# Side-chain changes in a nanobody against a Peptoniphilus anti-sigma factor

The target is an anti-sigma factor from Peptoniphilus, possibly a single domain of it: MDTLKYQIPNDAKYFSTVRLMLSGILNILNRDIEEIEDLKMAVTETLNICHKLGEDDHIDLVFEIEEAKNIKIYVSEINEEKLDASEDLSLAKTIIDCLVDESHFDGNKFILSKKL

Starting nanobody, numbered sequentially: EVQLLESGGGEVQPGGSLRLSCAASGFILEDYILSWYRQAPGKQREWVSTIIFRGRTQYAESVKGRFTISRDNAKNTLYLQMSSLRAEDTAVYYCAAHDYAYDDGAPLINYDGSYWGQGTLVTVKP

The two are predicted to dock like this:
């Protein structure tokens, strides 16, 4: 199991750096273009949720890679109650759920899972 | 100019089936993220199902396995096939088309760019 940690300011101009990192990770794992694009979209929508909610000055991401099994992406901090109260952000979560195999909250950490 | 028009609602017995349609005019549904919502009397509007590009779908837990969302791009129409209907499915059903912005190879949802239909009533007898 490999773990990568990345933190950005909560500012949309840095979201592309996360997408570049994710593309690099998924290329190392030999994933195809559709898988890479799907996960990039899911993470981008997650970052947009963080930005719109504005809970913290920074966004923390943890990538847990279990070779030939799955990738898990932990994004914090996202307040589940505030997300559920927003029609727009609930739609964003619905889009994320279309793009990944599973997602859930553990406290204020939002966890995305994709099979490899 | 832009319109979504739902149809296919009606009265049905428990366990029955209905197919809702949502025809778009003035824009191309294929370019949008499409959802069904419903609102029962005296309740908040609730999400039912969404279909995005490449035919990917999601469903509310309460309808999963009973409802199927689909799209016919040639007819510019969104569908909701409802089966095994229950009294709690009684509601006005709305279709919605959600615009999105494309950024750096990944789409972003434009939350301000949504179109909504006027609704179609589904009544499931007790």
């Amino acid at each position: 199991m490999d773990t990568l940690k990345y933190q950005i300011p909560n500012d949309a101009k840095y979201f592309s750096t996360v997408r570049l990192m994710l593309s690099g990770i998924l290329n190392i794992l030999n994933r195809d273009i559709e898988e890479i694009e799907d996960l990039k979209m899911a993470v981008t929508e997650t970052l947009n949720i963080c930005h719109k909610l504005g809970e913290d000055d920074h966004i923390d991401l943890v990538f847990e890679i279990e070779e030939a099994k799955n990738i898990k992406i932990y994004v914090s901090e996202i307040n589940e109650e505030k997300l559920d109260a927003s029609e727009d952000l609930s739609l964003a979560k619905t889009i994320i759920d279309c793009l990944v195999d599973e997602s859930h909250f553990d406290g204020n950490k939002f966890i995305l899972s994709k099979k490899l | 100019e832009v319109q979504l028009l739902e149809s296919g609602g009606g009265e049905v017995q428990p366990g029955g089936s209905l197919r809702l349609s949502c025809a778009a005019s003035g824009f191309i549904l294929e370019d949008y993220i499409l959802s069904w919502y419903r609102q029962a009397p005296g309740k908040q509007r609730e999400w039912v199902s969404t279909i995005i590009f490449r035919g990917r779908t999601q469903y509310a837990e309460s309808v999963k396995g009973r409802f199927t969302i689909s799209r016919d791009n040639a007819k510019n129409t969104l569908y909701l096939q409802m089966s095994s209907l229950r009294a709690e499915d009684t509601a006005v059903y709305y279709c919605a088309a959600h615009d999105y912005a494309y950024d750096d190879g990944a789409p972003l949802i434009n939350y301000d760019g949504s179109y909504w239909g006027q609704g179609t009533l589904v009544t499931v007898k007790p």

All structures and binding effects here are computed, not measured.

## Round 1: R54Y, T57V and I109Y

R54Y, T57V and I109Y give a large predicted loss against the starting design. In CDR2, Arg54 forms salt bridges with the target's Glu34 and Asp38, which a neutral tyrosine cannot replace. Position 57 only grazes the target either way. In CDR3, Tyr109 adds packing against target Leu91, so the lost charge pairing is the likelier cause.

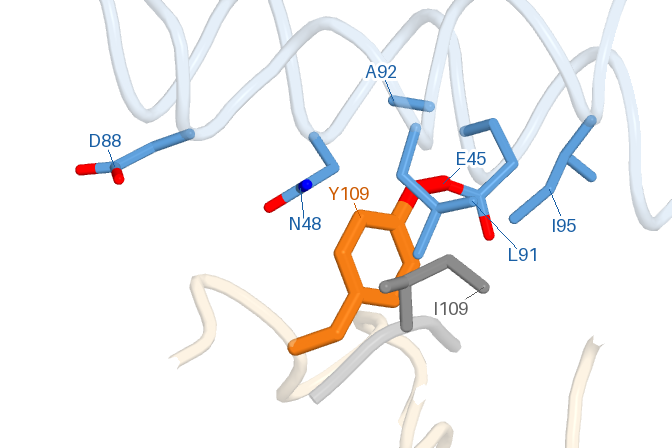
I109Y near target Glu45, Leu91 and Ile95, with the old side chain gray, the new one orange and target residues blue. Dashes in these pictures mark polar contacts in a single prediction; only those that persist from model to model count as bonds in the text.

## Round 2: I33L, D104N and A106V

Computed binding goes down sharply with I33L, D104N and A106V. Leu33 in CDR1 still meets target Ile95, and Val106 in CDR3 gains packing on target Arg19, Lys40, Met41 and Thr44. Asn104, however, gives up the salt bridge to that arginine, which may outweigh the added packing.

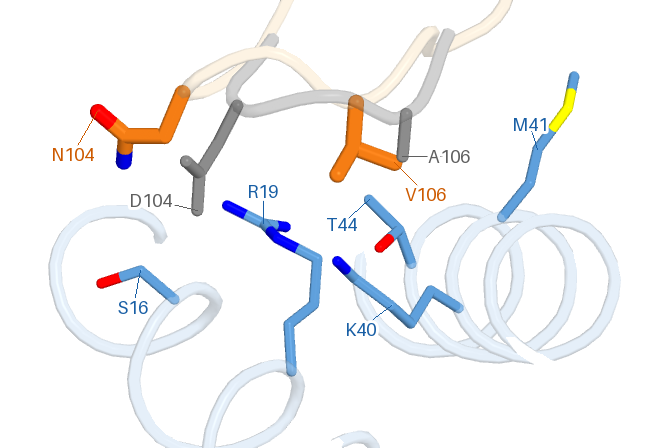
A106V and D104N beside target Arg19, Lys40 and Met41.

## Round 3: F53L, R54N and P107I

Together, F53L, R54N and P107I are predicted to be very harmful. Binder Phe53 rests on target Met41 and Leu99, whereas Leu53 finds no lasting contact. Asn54 offers a hydrogen bond to target Asp38 in place of the salt bridges. Ile107 reaches target Met41, apparently too little to offset the weakened CDR2.

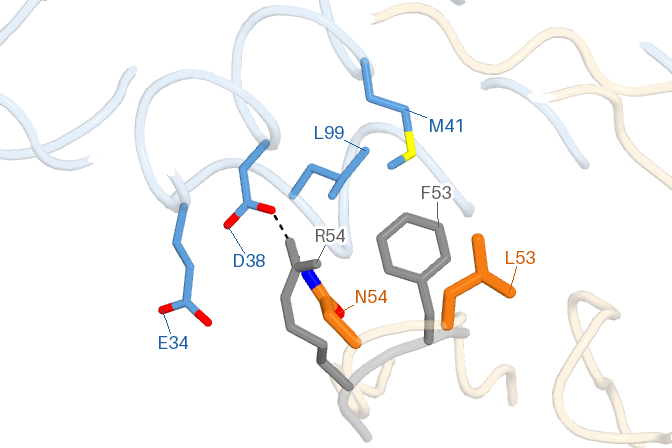
R54N and F53L with target Glu34, Asp38, Met41 and Leu99.

## Round 4: I33F and I52Y

The predicted effect of I33F with I52Y is strongly negative. Both aromatics touch more of the target: Phe33 adds its Met41 and Leu99, and Tyr52 hydrogen-bonds to its Asp38. But the nanobody shifts, and Phe53 leaves target Leu99, suggesting that the rings crowd a patch the isoleucines already fit.

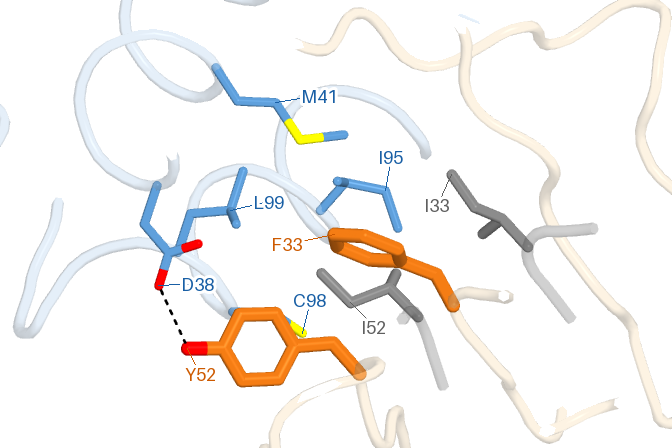
I52Y and I33F among target Asp38, Met41, Ile95 and Leu99.

## Round 5: I33F and Q58Y

Pairing I33F with Q58Y is predicted to destabilize the complex greatly. Beforehand, Ile33 lies against target Ile95 and Gln58 hydrogen-bonds to the backbone of target Asp97. The variant cannot be placed reliably, so its contacts offer no explanation.

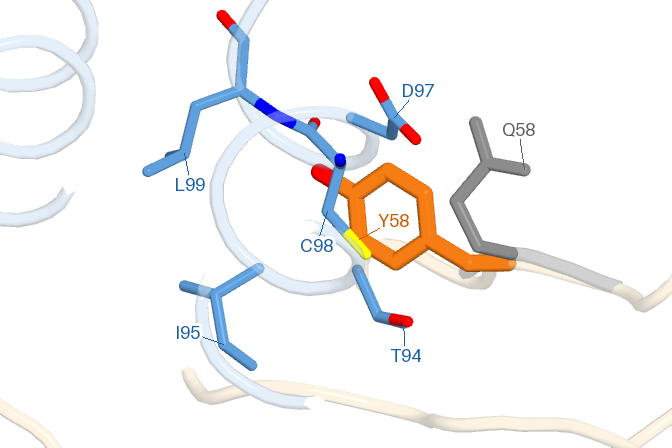
Q58Y, overlaid on the earlier design's pose, near target Asp97 and Cys98.

## Round 6: F53L and P107M

F53L and P107M bring a predicted loss. Leu53 holds target Met41 but misses Leu99. Met107 reaches target Met41 and Ile95, while neighboring Leu108 slips off target Thr44. Extra hydrophobic contact from CDR3 seems a poor substitute for the ring at 53.

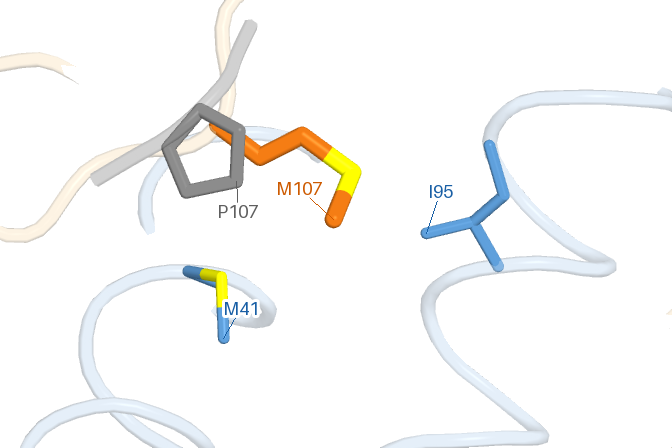
P107M next to target Met41 and Ile95.

## Round 7: L108T, I109V and G113N

With L108T, I109V and G113N, computed binding goes up, and this replaces the start as the best design so far. Thr108 loosens its contact with target Thr44, and Val109 leaves target Ile95 while keeping its backbone hydrogen bond to target Glu45. Position 113 stays clear of the interface.

Elsewhere, binder Asp104 and Ala106 gain contacts around target Arg19 and Lys40. Smaller side chains may let CDR3 settle better, though no single change can take the credit.

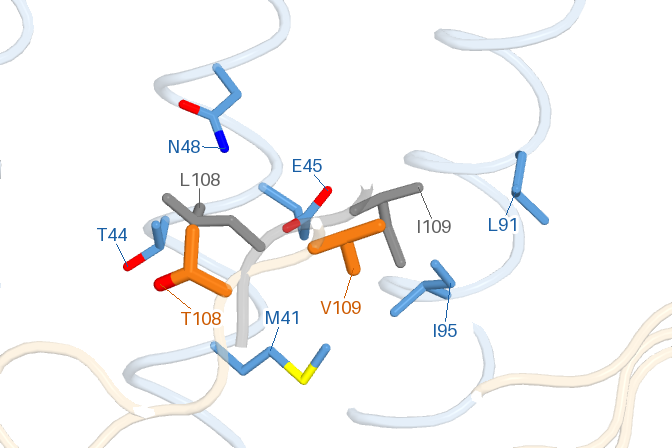
I109V and L108T facing target Thr44, Glu45 and Ile95.

## Round 8: E30R, I33V and Q58R

E30R, I33V and Q58R are predicted to be harmful relative to the round 7 design. Position 30 has no stable partner, Val33 retains target Ile95, and Arg58 adds a hydrogen bond to the backbone of target Val100. Binder Asp104 loses its recent gains at target Arg19 and Lys40, but the local contacts do not explain the outcome.

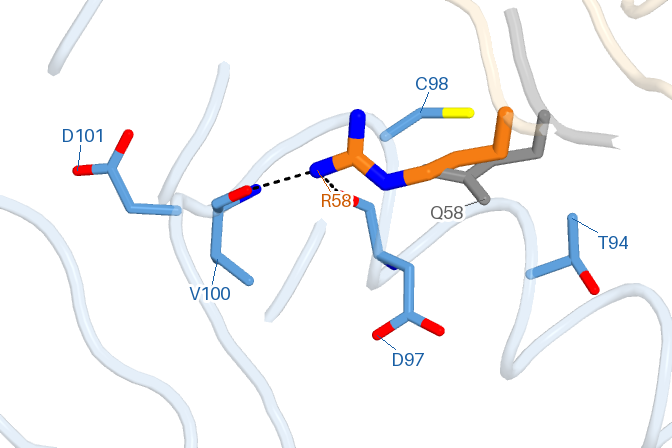
Q58R alongside target Asp97, Cys98 and Val100.

## Round 9: S35I and T50Y

A large predicted loss follows S35I and T50Y. Ser35 only skims target Leu91, and Ile35 makes no stable contact. Tyr50 meets target Cys98 instead of Thr94, while Ile52 loses target Leu99 and Gln58 loses target Asp97. The bulky ring plausibly displaces its CDR2 neighbors.

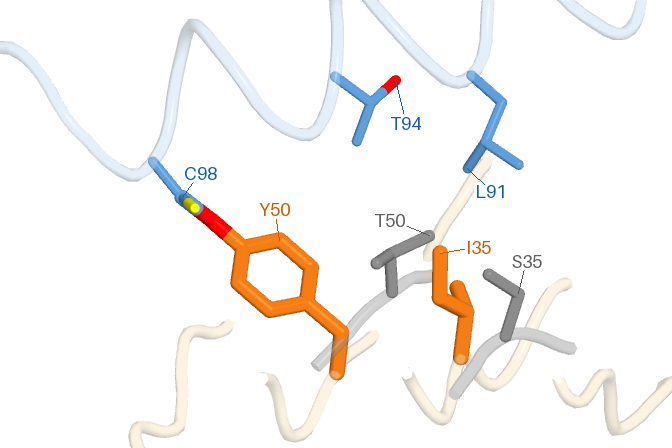
T50Y and S35I near target Leu91, Thr94 and Cys98.

## Round 10: R56L, Q58R and P107T

R56L, Q58R and P107T are predicted to stabilize the complex, and all join the best design so far. Leu56 trades a salt bridge with target Asp38 for nonpolar contact with target Cys98. Arg58 preserves glutamine's hydrogen bond to the target Asp97 backbone and also pairs with its carboxylate. Thr107 sits on target Met41 as proline did, while nearby CDR3 backbone gains hydrogen bonds to target Arg19 and Lys40, perhaps because the loop is freer.

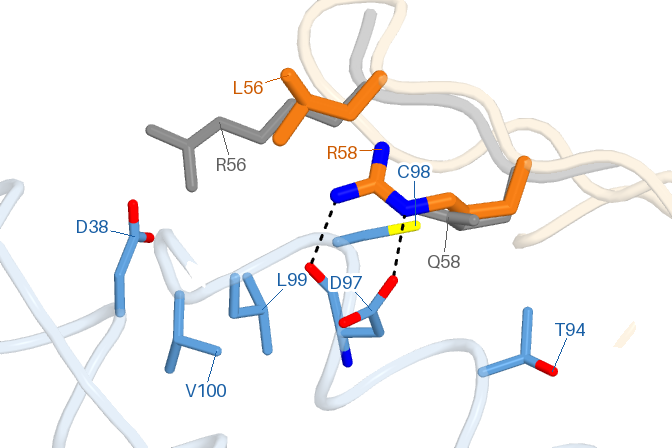
Q58R and R56L with target Asp38, Asp97 and Cys98.

## Round 11: I33V, T107I and T108E

Against the round 10 design, the predicted effect of I33V, T107I and T108E is negative. Val33 and Ile107 keep their target partners, Ile95 and Met41. Glu108 only brushes target Asn48, and its charge may be unwelcome near target Glu45. Salt bridges to target Asp97 and Arg19 also disappear.

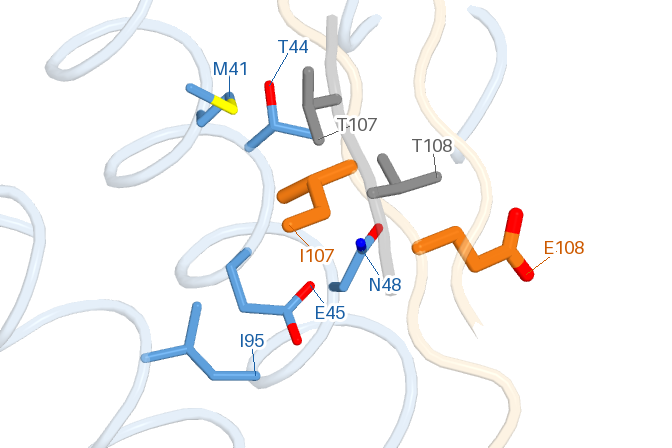
T107I and T108E by target Met41, Glu45 and Asn48.

## Round 12: I52W and Y111H

I52W and Y111H send computed binding far down. Trp52 spreads onto target Met41 and Ile95, and binder Ile33 loses the latter. His111 keeps the hydrogen bond to target Glu45 but drops target Asp88. Framework residues Tyr37 and Arg45 also part from target Glu87, so the tryptophan may be prying the surfaces apart.

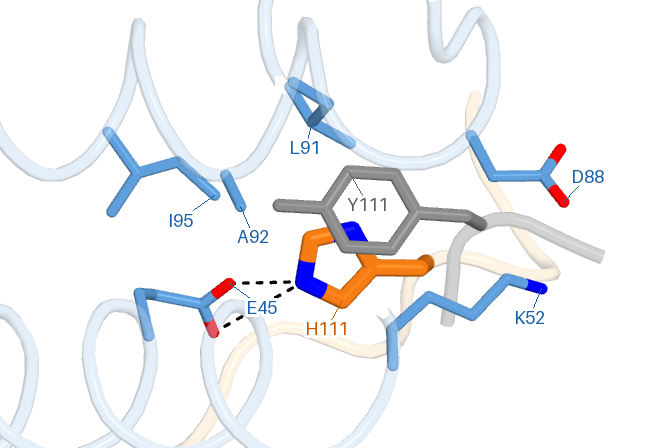
Y111H among target Glu45, Asp88, Leu91 and Ala92.

## Round 13: G105Y, T107Y and Y111L

G105Y, T107Y and Y111L are predicted to be highly harmful. Tyr105 abandons glycine's backbone hydrogen bond to target Lys40 and lands on target Ala12 and Lys13. Tyr107 leaves target Met41, and Leu111 lacks the hydroxyl that bonded to target Glu45. CDR3 appears to rearrange at the expense of its anchors.

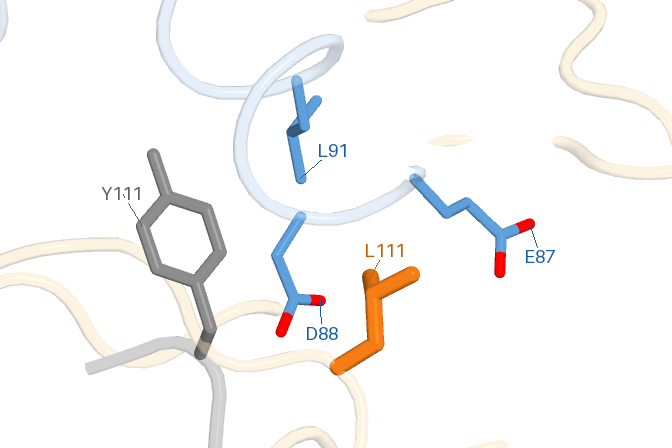
Y111L near target Glu87, Asp88 and Leu91, with the old binder overlaid on the new pose.

## Round 14: I33V and F53P

For I33V with F53P, the predicted loss is large. Val33 still touches target Ile95, but Pro53 supplies none of phenylalanine's packing on target Met41 and Leu99. As with leucine earlier, the missing aromatic ring is the likely problem, and proline may also distort CDR2.

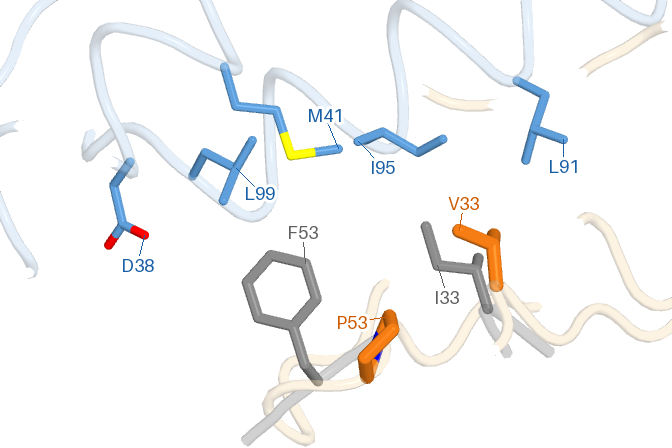
I33V and F53P beside target Met41, Ile95 and Leu99.

## Round 15: R54N, L56Y and Y111W

R54N, L56Y and Y111W are predicted to destabilize the complex severely. Asn54 forfeits the salt bridges to target Glu34 and Asp38, and Tyr56 scarcely reaches target Cys98. Trp111 lies against target Leu91, Ala92 and Ile95 but makes no hydrogen bond to target Glu45. Hydrophobic bulk seems unable to replace these polar contacts.

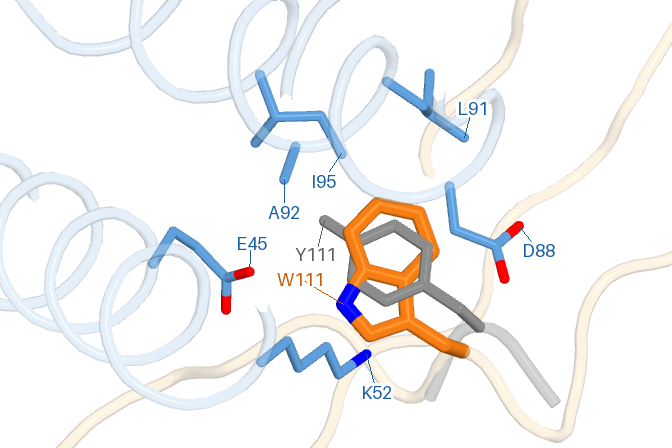
Y111W with target Glu45, Leu91, Ala92 and Ile95.

## Round 16: I33V and G55D

I33V and G55D yield a predicted gain, and both are kept. Val33 meets target Ile95 as isoleucine did, and position 55 has no lasting target contact before or after. Binder Thr50 and Tyr100 pick up target Leu91 and Met41, respectively, while Arg58 and Asp104 lose salt bridges. These contacts do not clearly explain the gain. I33V also appears in losing combinations, so its own contribution is unresolved.

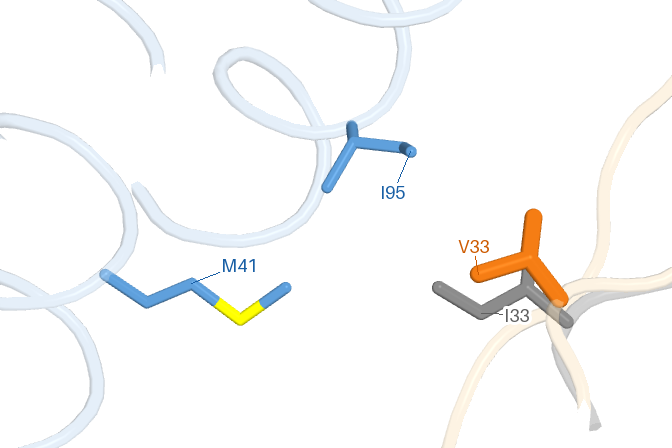
I33V next to target Met41 and Ile95.

## What this target wants from a binder

The best design overall comes from round 16 and carries I33V, G55D, R56L, Q58R, P107T, L108T, I109V and G113N, for a large predicted gain over the start.

Its sequence: EVQLLESGGGEVQPGGSLRLSCAASGFILEDYVLSWYRQAPGKQREWVSTIIFRDLTRYAESVKGRFTISRDNAKNTLYLQMSSLRAEDTAVYYCAAHDYAYDDGATTVNYDNSYWGQGTLVTVKP

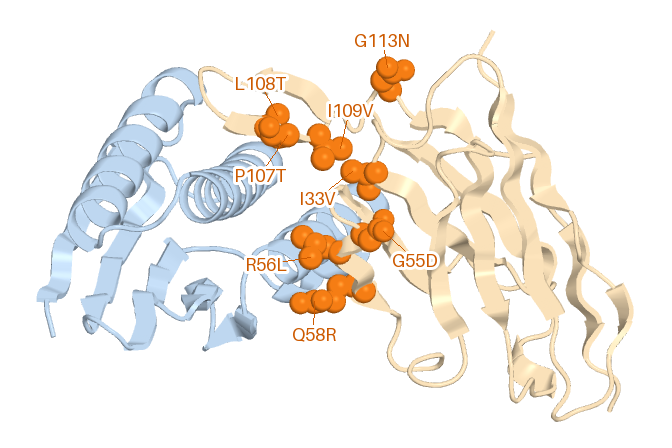
The final complex, with the target pale blue, the binder pale orange and side chains that differ from the start as orange spheres.

The predictions favor modest aliphatic side chains at binder positions 33, 52 and 56, covering target Ile95, Cys98 and Leu99, with Phe53 spanning target Met41 and Leu99. Around that hydrophobic patch they favor complementary charges: Arg54 against target Glu34 and Asp38, framework Arg45 against target Glu87, and aspartates at 103 and 104 near target Arg19. Arg58 hydrogen-bonds to the backbone of target Asp97.

In CDR3, the predictions favor small residues from 105 to 109, where the backbone bonds to target Lys40 and Glu45. Tyr111 suits its mixed site, with a hydroxyl for target Glu45 and a ring for target Leu91 and Ala92.

The changes to avoid are new aromatics at binder positions 33, 50 and 52 or within 105 to 109, replacement of Phe53 or Tyr111, and loss of the charge on Arg54. Every round combines changes, so these preferences are inferred from patterns across the predictions.